# An antibody Fv against a Brevibacillus FeS cluster biogenesis protein

The target is an FeS cluster biogenesis domain-containing protein from Brevibacillus.

Target sequence: MGKEAGNENMELSVKDAAHSELSKLSFPKDTALRIDVVMSGDCGCAFSVQLAVDELRKNDTLVYQNKIPFCIDLLTKRNLGEVLTIDYNPDQGFTLSSPEELFSDRLRIRTS

Starting Fv, with heavy (HC) and light (LC) chains each numbered sequentially: VH: QITLKESGPTLVKPTQTLTLTCTFSGFSLDTDRVMISWIRQPPGKALEWLASITVNNDKSNNPSLKSRLTVTKDTSKNQVVLTMTNMDPVDTATYYCARLELTSYFSWGIDIWGQGTLVTVSS VL: DIQMTQSPSSLSTSVGDRVTITCRASQDINKMLAWYQQKPGKAPKLLIYAASKLQSGVASRFSGSGSGTDFTFTISSLQPEDVATYFCQQLYLDFDTFGQGTKLEIK

Co-folded model of the target and the binder:
């Protein structure tokens, strides 16, 4: 595509423990760690979050942190905001939060 | 073929601001998943990383110099620009721009370097 | 910050000899380490990436090994054109750091 990838700013903080775990993954060409929402309920008024290694889509926001690629679509940015933190707890899994809210403290990364 | 070339002044007086431009060809900082880094080498000394910028405008600065450094890109001109304020004679070095490809984690290494430009800081 | 400690700082040896250079990282960096050759007045040239993988167009006498914190660069049989400074770089963090370099000379 002829436009700059990630032309909207997204601030992503990846804590040391999360970076250590993410550095163990392989990211094949044109893939990234997707931060995603899955809408639920009949009205679509609730969601859960997911982390997955996924192929980039045309309109994804792409962010690199310590050379690890992350992607997020517009819907997810609207639901989660543009300031996110990823941490890792060995006993529970990955943590995803914003300054205002903890979205999950027990995420696992879906692969293949 | 992929090339990078540094340009800017070769002589700067103390306290002045240095502006260096990295002009590249053979890839796109709009669409290719790459990182451009600025790296300097004082004569006879080790390489020192200064700053980096990615295709999606993520930026990193050497924390010991971060208040002095600004890195920007102009993808329409195929350029990355480094600005370094308050130059001092200890900043005399050869300044390189360099490219890291981010499309494969099995290819961790800076594969393309510019020829470098020597910047001398003296009164 | 990740510090890279490279040794030796200089080395003088004969054509045909085996050359070994080491780098130690202050923390585990997996295999995110590169080796470079720099000849006087020239930009660095990538030789080895991902600790052990030979860059395209680089002679097979060059090799690398290691993972975690301890890494080794080897020239199996030194050639006259190998006179240069060699250095390692960690790529685990965006805050890249380099070893101080090893100046290689021929007796």
């Amino acid at each position: 595509m002829g436009k700059e990838a990630g032309n909207e700013n997204m601030e992503l903080s990846v804590k040391d423990a999360a970076h250590s775990e993410l550095s163990k993954l392989s990211f094949p060409k044109d893939t990234a760690l997707r931060i995603d929402v899955v809408m639920s309920g009949d009205c679509g008024c609730a969601f859960s979050v997911q982390l997955a290694v996924d192929e980039l889509r045309k309109n994804d926001t792409l962010v690199y942190q310590n050379k690890i690629p992350f992607c997020i679509d517009l819907l997810t940015k609207r639901n989660l905001g543009e300031v996110l933190t990823i941490d890792y707890n060995p006993d529970q899994g990955f943590t995803l939060s914003s300054p205002e809210e903890l979205f999950s403290d027990r995420l696992r990364i879906r692969t293949s | 073929q992929i090339t990078l070339k540094e340009s800017g002044p070769t002589l700067v007086k103390p306290t002045q601001t240095l502006t260096l431009t990295c002009t590249f060809s053979g890839f796109s900082l709009d669409t290719d998943r790459v990182m451009i880094s600025w790296i300097r080498q004082p004569p006879g000394k080790a390489l020192e990383w200064l700053a980096s910028i990615t295709v999606n405008n993520d930026k990193s600065n050497n924390p010991s110099l971060k208040s002095r450094l600004t890195v920007t890109k102009d993808t329409s001109k195929n350029q990355v620009v480094l600005t370094m304020t308050n130059m001092d004679p200890v900043d005399t070095a050869t300044y390189y721009c360099a490219r890291l490809e981010l499309t494969s984690y099995f290819s961790w290494g800076i594969d393309i370097w510019g020829q470098g430009t020597l910047v001398t800081v003296s009164s | 910050d990740i510090q890279m400690t490279q040794s030796p700082s200089s080395l003088s040896t004969s054509v045909g000899d085996r050359v070994t250079i080491t780098c130690r990282a202050s923390q585990d960096i997996n295999k995110m380490l590169a080796w470079y050759q720099q000849k006087p007045g020239k930009a660095p040239k990538l030789l080895i990436y991902a600790a052990s993988k030979l860059q395209s167009g680089v002679a097979s006498r060059f090799s690398g090994s290691g993972s975690g914190t301890d890494f080794t660069f080897t020239i199996s049989s030194l050639q006259p054109e190998d006179v240069a400074t060699y250095f390692c770089q960690q790529l685990y963090l965006d805050f890249d750091t380099f070893g101080q370099g090893t100046k290689l000379e021929i007796k």

All structures and binding effects described here are computed, not measured.

## Step 1: LC Met32 to Tyr

LC Met32, in CDR-L1, rests against target Ser23. Mutating it to Tyr is predicted to destabilize the complex severely, so the starting design remains the template. The variant has no reliable pose, but the rigid ring may be too bulky here.

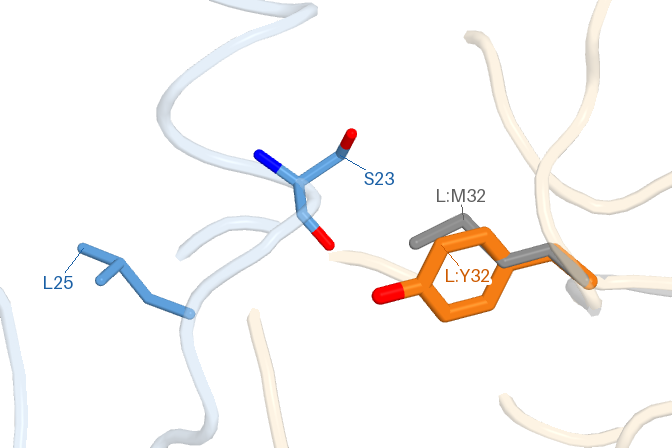
LC Met32 to Tyr, overlaid on the template's pose, with the old side chain gray, the new one orange, and target Ser23 and Leu25 blue. Dashes in these pictures mark polar contacts in a single prediction; the discussion ignores those that don't recur across predictions.

## Step 2: LC Asn30 to Ile

LC Asn30, in the same loop, hydrogen-bonds to the backbone of target Ser23. With Ile, predicted binding regresses from the template. No dependable pose emerges, though a hydrocarbon side chain cannot make that bond, which probably explains the loss.

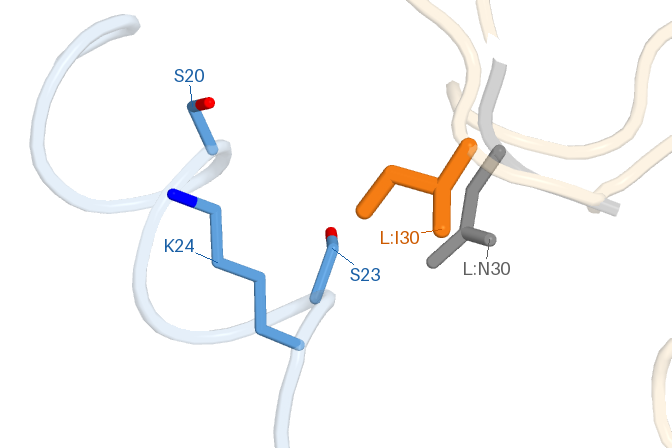
LC Asn30 to Ile, with target Ser20, Ser23 and Lys24.

## Step 3: LC Tyr92 to Arg

LC Tyr92, in CDR-L3, lies against target His19 and Ser23, and its backbone hydrogen-bonds to that histidine. For Arg, the computed binding verdict is strongly unfavorable. Its placement is uncertain, but a flexible, charged chain may cover this helical patch less well than a flat ring.

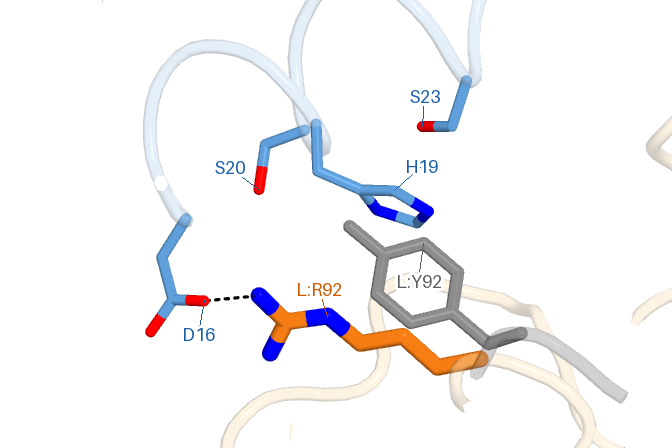
LC Tyr92 to Arg, with target Asp16, His19, Ser20 and Ser23.

## Step 4: HC Phe106 to Gly

HC Phe106, in CDR-H3, makes no consistent contact with the target. Gly is predicted to be a large improvement, and this variant becomes the template.

The glycine has no regular partner either. Elsewhere, HC Arg33 trades a hydrogen bond to the backbone of target Thr31 for a salt bridge with target Asp30, and LC Met32 loses its packing against target Ser23. These changes do not readily explain so large a gain. Removing the ring may relieve crowding, or glycine's flexible backbone may let the loop settle better.

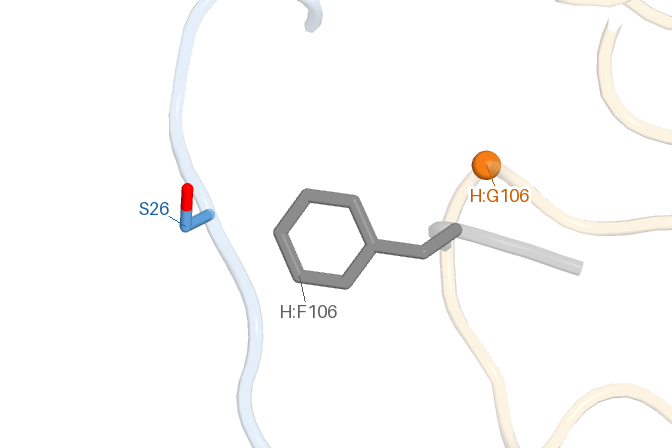
HC Phe106 to Gly, with target Ser26.

## Step 5: LC Asp94 to Asn

LC Asp94, in CDR-L3, touches target Asn66, hydrogen-bonds with it and target Lys67, and forms a salt bridge with that lysine. Asn leaves the modelled complex about as stable as before, and the template keeps Asp.

The amide still touches target Asn66 and offers target Lys67 a hydrogen bond in place of the salt bridge. A similarly shaped polar group appears sufficient, even without the charge.

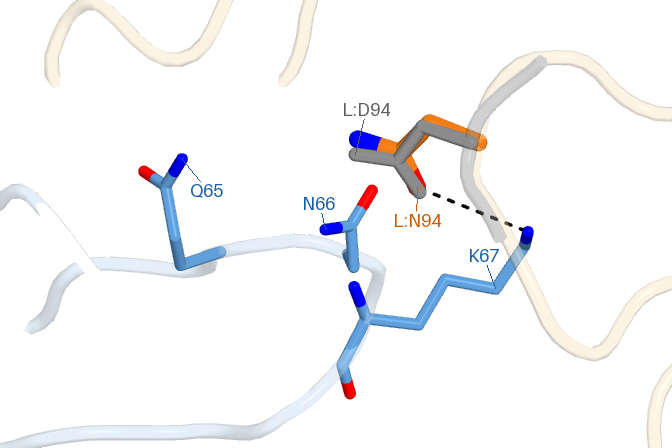
LC Asp94 to Asn, with target Gln65, Asn66 and Lys67.

## Step 6: LC Leu93 to Gly

The neighboring LC Leu93 leans on target Asn66, while its backbone hydrogen-bonds to target Lys67. Gly is a predicted regression from the template.

The backbone bond survives, but the packing goes. LC Asp94 also loses its salt bridge to target Lys67 and its bond to the backbone of target Asn66, suggesting that the leucine helps hold the loop in position.

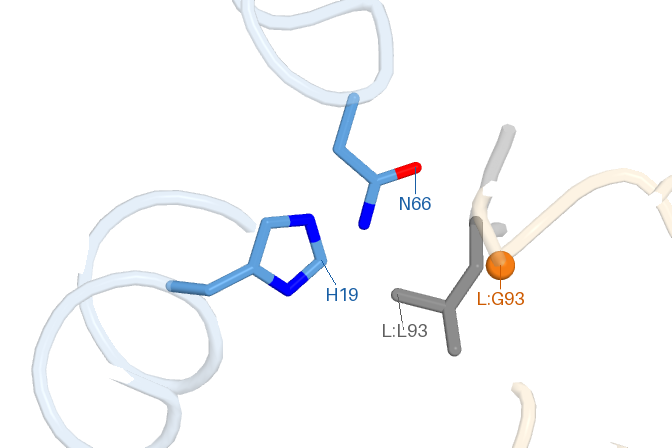
LC Leu93 to Gly, with target His19 and Asn66.

## Step 7: HC Arg33 to Glu

HC Arg33, in CDR-H1, pairs with target Asp30 and lies against target Leu62 and Tyr64. For the charge reversal to Glu, the computed verdict is unfavorable.

The glutamate hydrogen-bonds to the backbone of target Asp30, but the two negative charges sit close together. The pose shifts: HC Thr103 and Ser104 gain contacts, while HC Tyr105 leaves target Phe27, Ile68 and Pro69. Repulsion in place of a salt bridge is the likely cost.

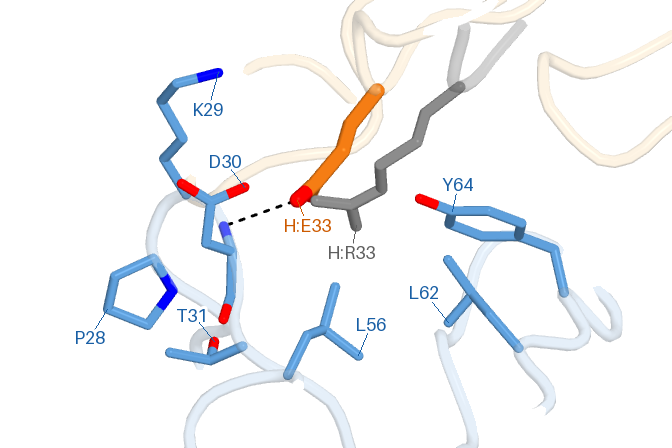
HC Arg33 to Glu, with target residues including Asp30, Leu62 and Tyr64.

## Step 8: HC Val55 to Tyr

HC Val55, in CDR-H2, only grazes target Tyr64. Tyr is expected to be a major setback. The complex cannot be placed with confidence, but there may be no room for a ring: a light contact need not mean empty space.

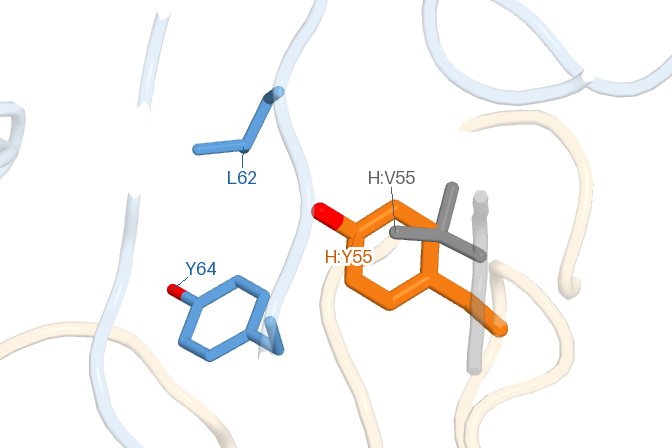
HC Val55 to Tyr, with target Leu62 and Tyr64.

## Step 9: HC Asp58 to Ile

HC Asp58, also in CDR-H2, touches target Tyr64 and hydrogen-bonds to its backbone. Ile is predicted to destabilize the complex greatly. No trustworthy pose results, but a nonpolar side chain could leave that backbone group without a partner.

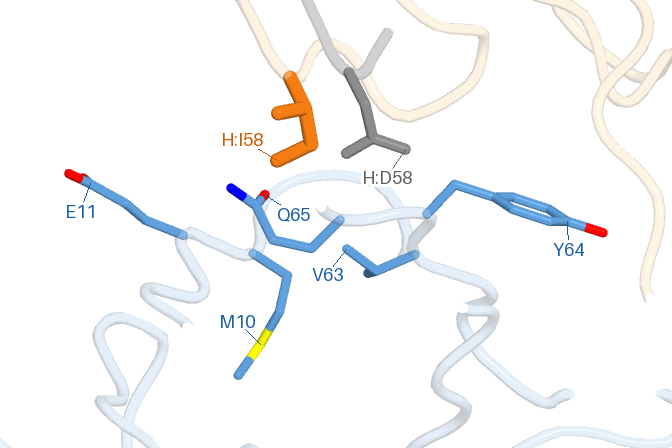
HC Asp58 to Ile, with target residues including Val63, Tyr64 and Gln65.

## Step 10: LC Met32 to Asn

In the current template, LC Met32 just brushes target Ser23. With Asn, predicted binding improves, and the mutation joins HC Gly106 in the template.

The asparagine makes no persistent target contact, but the pose shifts. The backbone of HC Asp32 gains a hydrogen bond to target Tyr64. HC Arg33 gives up target Asp30, Leu62 and Tyr64 and bonds to the backbones of target Phe27 and Pro28. A smaller residue may allow this reseating, which would fit the result with Tyr, although no direct contact explains the gain.

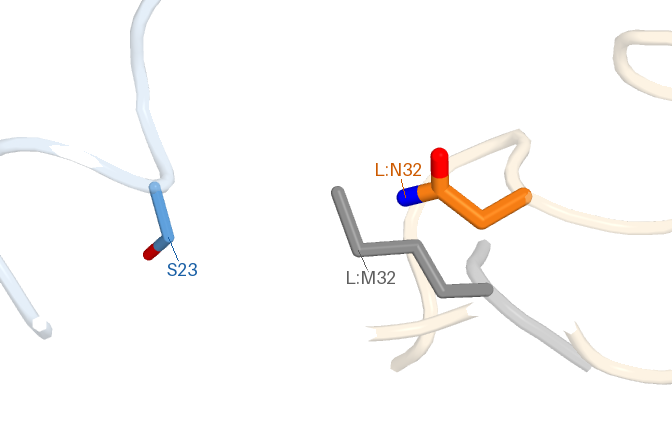
LC Met32 to Asn, with target Ser23.

## Step 11: HC Asn56 to Thr

HC Asn56, in CDR-H2, now sits against target Val63 and Tyr64 and hydrogen-bonds to the tyrosine's backbone. For Thr, the computed verdict is strongly unfavorable. The new contacts are uncertain, but threonine, although polar, may be too short to reproduce the amide's bond.

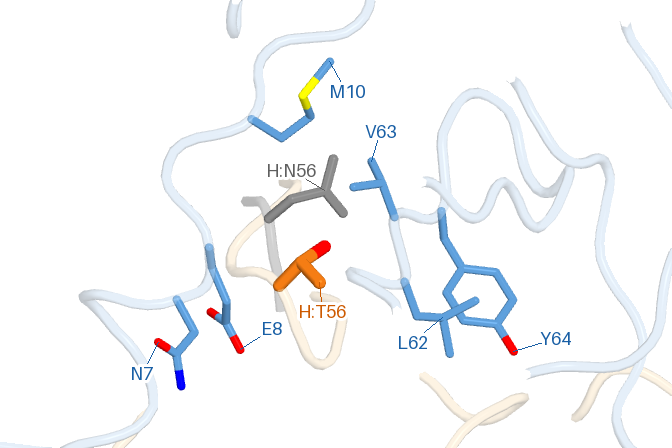
HC Asn56 to Thr, with target residues including Val63 and Tyr64.

## Step 12: HC Asn56 to Tyr

Tyr now replaces the same asparagine beside target Val63 and Tyr64. It is predicted to be a severe setback. No convincing pose is found; the ring probably carries its hydroxyl too far out to replace the backbone contact.

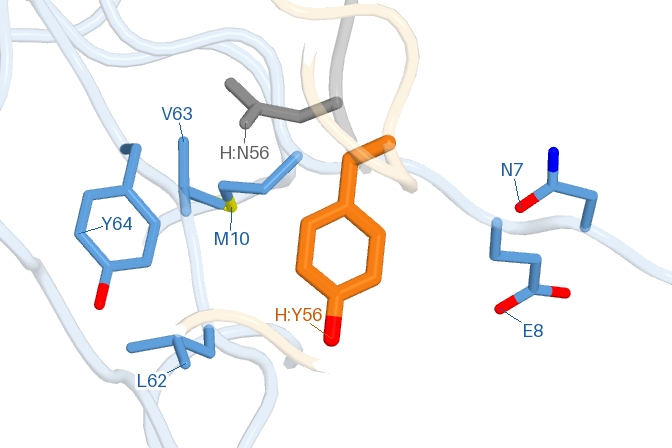
HC Asn56 to Tyr, with target residues including Asn7, Val63 and Tyr64.

## Step 13: HC Val55 to Phe

In this template, HC Val55 nestles against target Asn7 and Tyr64. Phe sharply destabilizes the modelled complex.

The ring keeps only target Tyr64. HC Asp32 loses its bond to that residue, and HC Arg33 comes away from target Lys29 and Leu56. New contacts appear, including HC Met35 and Asp58 with target Lys67, but apparently do not compensate. The added bulk seems to disturb neighboring CDR-H1.

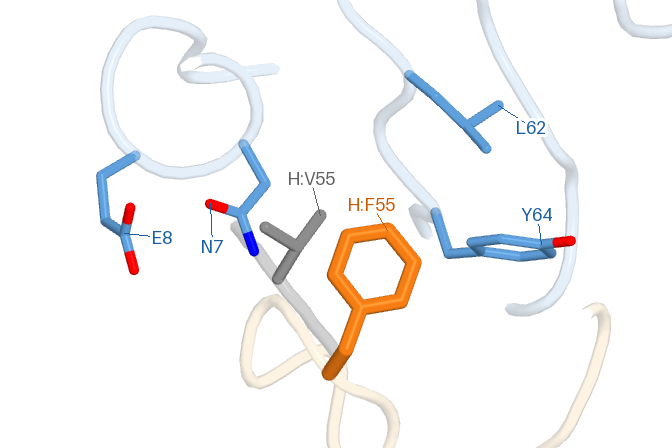
HC Val55 to Phe, with target Asn7, Glu8, Leu62 and Tyr64.

## Step 14: HC Trp108 to Glu

HC Trp108, in CDR-H3, covers target Tyr64 and Lys67 and hydrogen-bonds to the lysine's backbone. With Glu, predicted binding falls far below the template's.

The glutamate finds no lasting partner, not even the lysine. The pose shifts, and although some contacts form elsewhere, HC Asp32 and Arg33 lose the bonds gained in step 10. A small acid probably cannot replace the indole's broad surface or its hydrogen-bond donor.

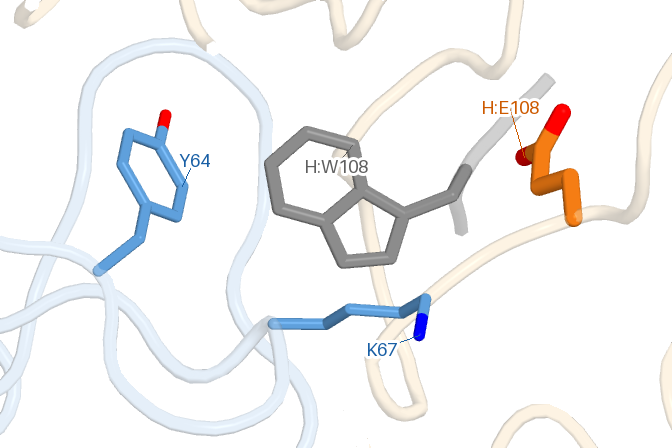
HC Trp108 to Glu, with target Tyr64 and Lys67.

## Step 15: HC Asn56 to Phe

Phe replaces the HC Asn56 amide that bonds to the backbone of target Tyr64. The computed verdict is heavily unfavorable. The pose is unresolved, but Thr, Tyr and Phe all lack that amide, making its loss a likelier common cause than size alone.

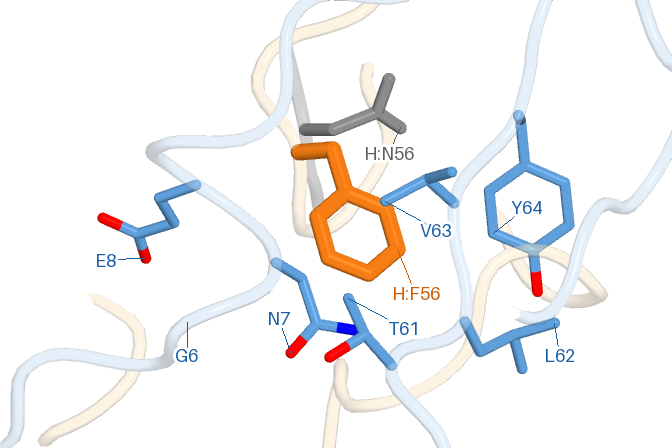
HC Asn56 to Phe, overlaid on the template's pose, with target residues including Leu62, Val63 and Tyr64.

## Step 16: HC Val55 to His

His puts a polar ring where HC Val55 meets target Asn7 and Tyr64. It is expected to be a large setback, and the template stands.

The histidine touches target Tyr64 and hydrogen-bonds to the backbone of target Leu62, but loses target Asn7. HC Asn56 stops packing against target Tyr64, and HC Lys73 and Thr75 release target Glu8. As with Tyr and Phe, a ring seems to fit poorly here.

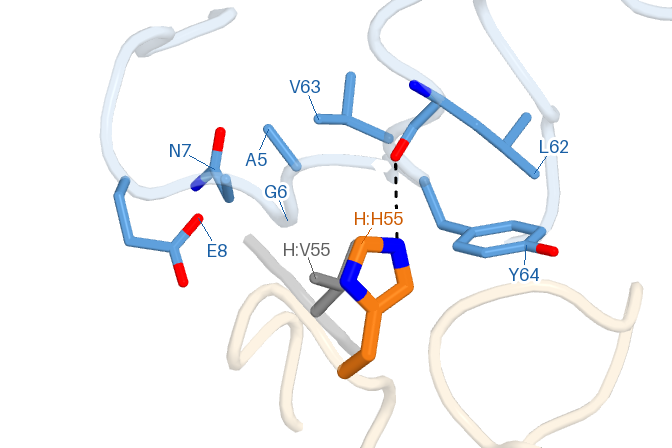
HC Val55 to His, with target residues including Asn7, Glu8, Leu62 and Tyr64.

## The design with HC Phe106 to Gly and LC Met32 to Asn

The best design of the series carries these two mutations. Its predicted binding is far better than the start's, and its interface is modelled with moderate confidence.

Final sequence: VH: QITLKESGPTLVKPTQTLTLTCTFSGFSLDTDRVMISWIRQPPGKALEWLASITVNNDKSNNPSLKSRLTVTKDTSKNQVVLTMTNMDPVDTATYYCARLELTSYGSWGIDIWGQGTLVTVSS VL: DIQMTQSPSSLSTSVGDRVTITCRASQDINKNLAWYQQKPGKAPKLLIYAASKLQSGVASRFSGSGSGTDFTFTISSLQPEDVATYFCQQLYLDFDTFGQGTKLEIK

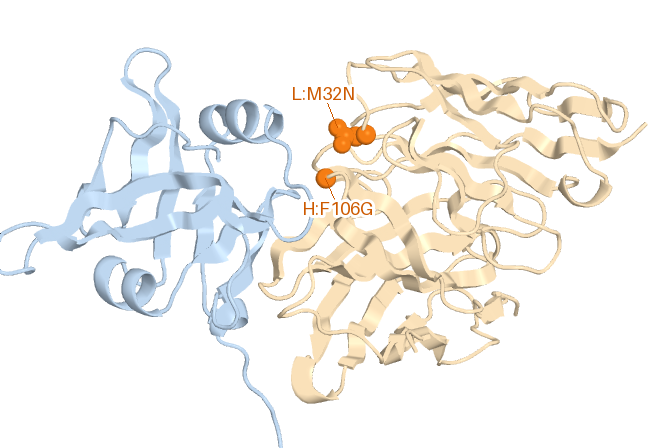
The whole final complex, with the target pale blue, the binder pale orange, and the changes at HC 106 and LC 32 as orange spheres.

## What this target wants from a binder

The predictions favor an interface centered on target Tyr64 and Lys67, with the large aromatic HC Trp108 spanning both. Around the tyrosine, they prefer a compact Val at HC 55, an amide at HC 56 and a hydrogen-bonding Asp at HC 58. The lysine pairs with LC Asp96 and the backbone of LC Leu93, while LC 94 accepts Asp or Asn.

Further out, HC Arg33 bonds to the target backbone around Phe27 to Thr31, and framework HC Lys73 and Thr75 engage target Glu8. LC Asn30 and Tyr92 are worth keeping, though both were tested only in the starting design. Smaller residues are favored at HC 106 and LC 32, apparently through indirect effects on fit.

The predictions argue against rings at HC 55, HC 56 or LC 32, acids at HC 33 or HC 108, Arg at LC 92 and Gly at LC 93. They also disfavor replacing a side chain that hydrogen-bonds to the target's backbone with one that is nonpolar or shorter.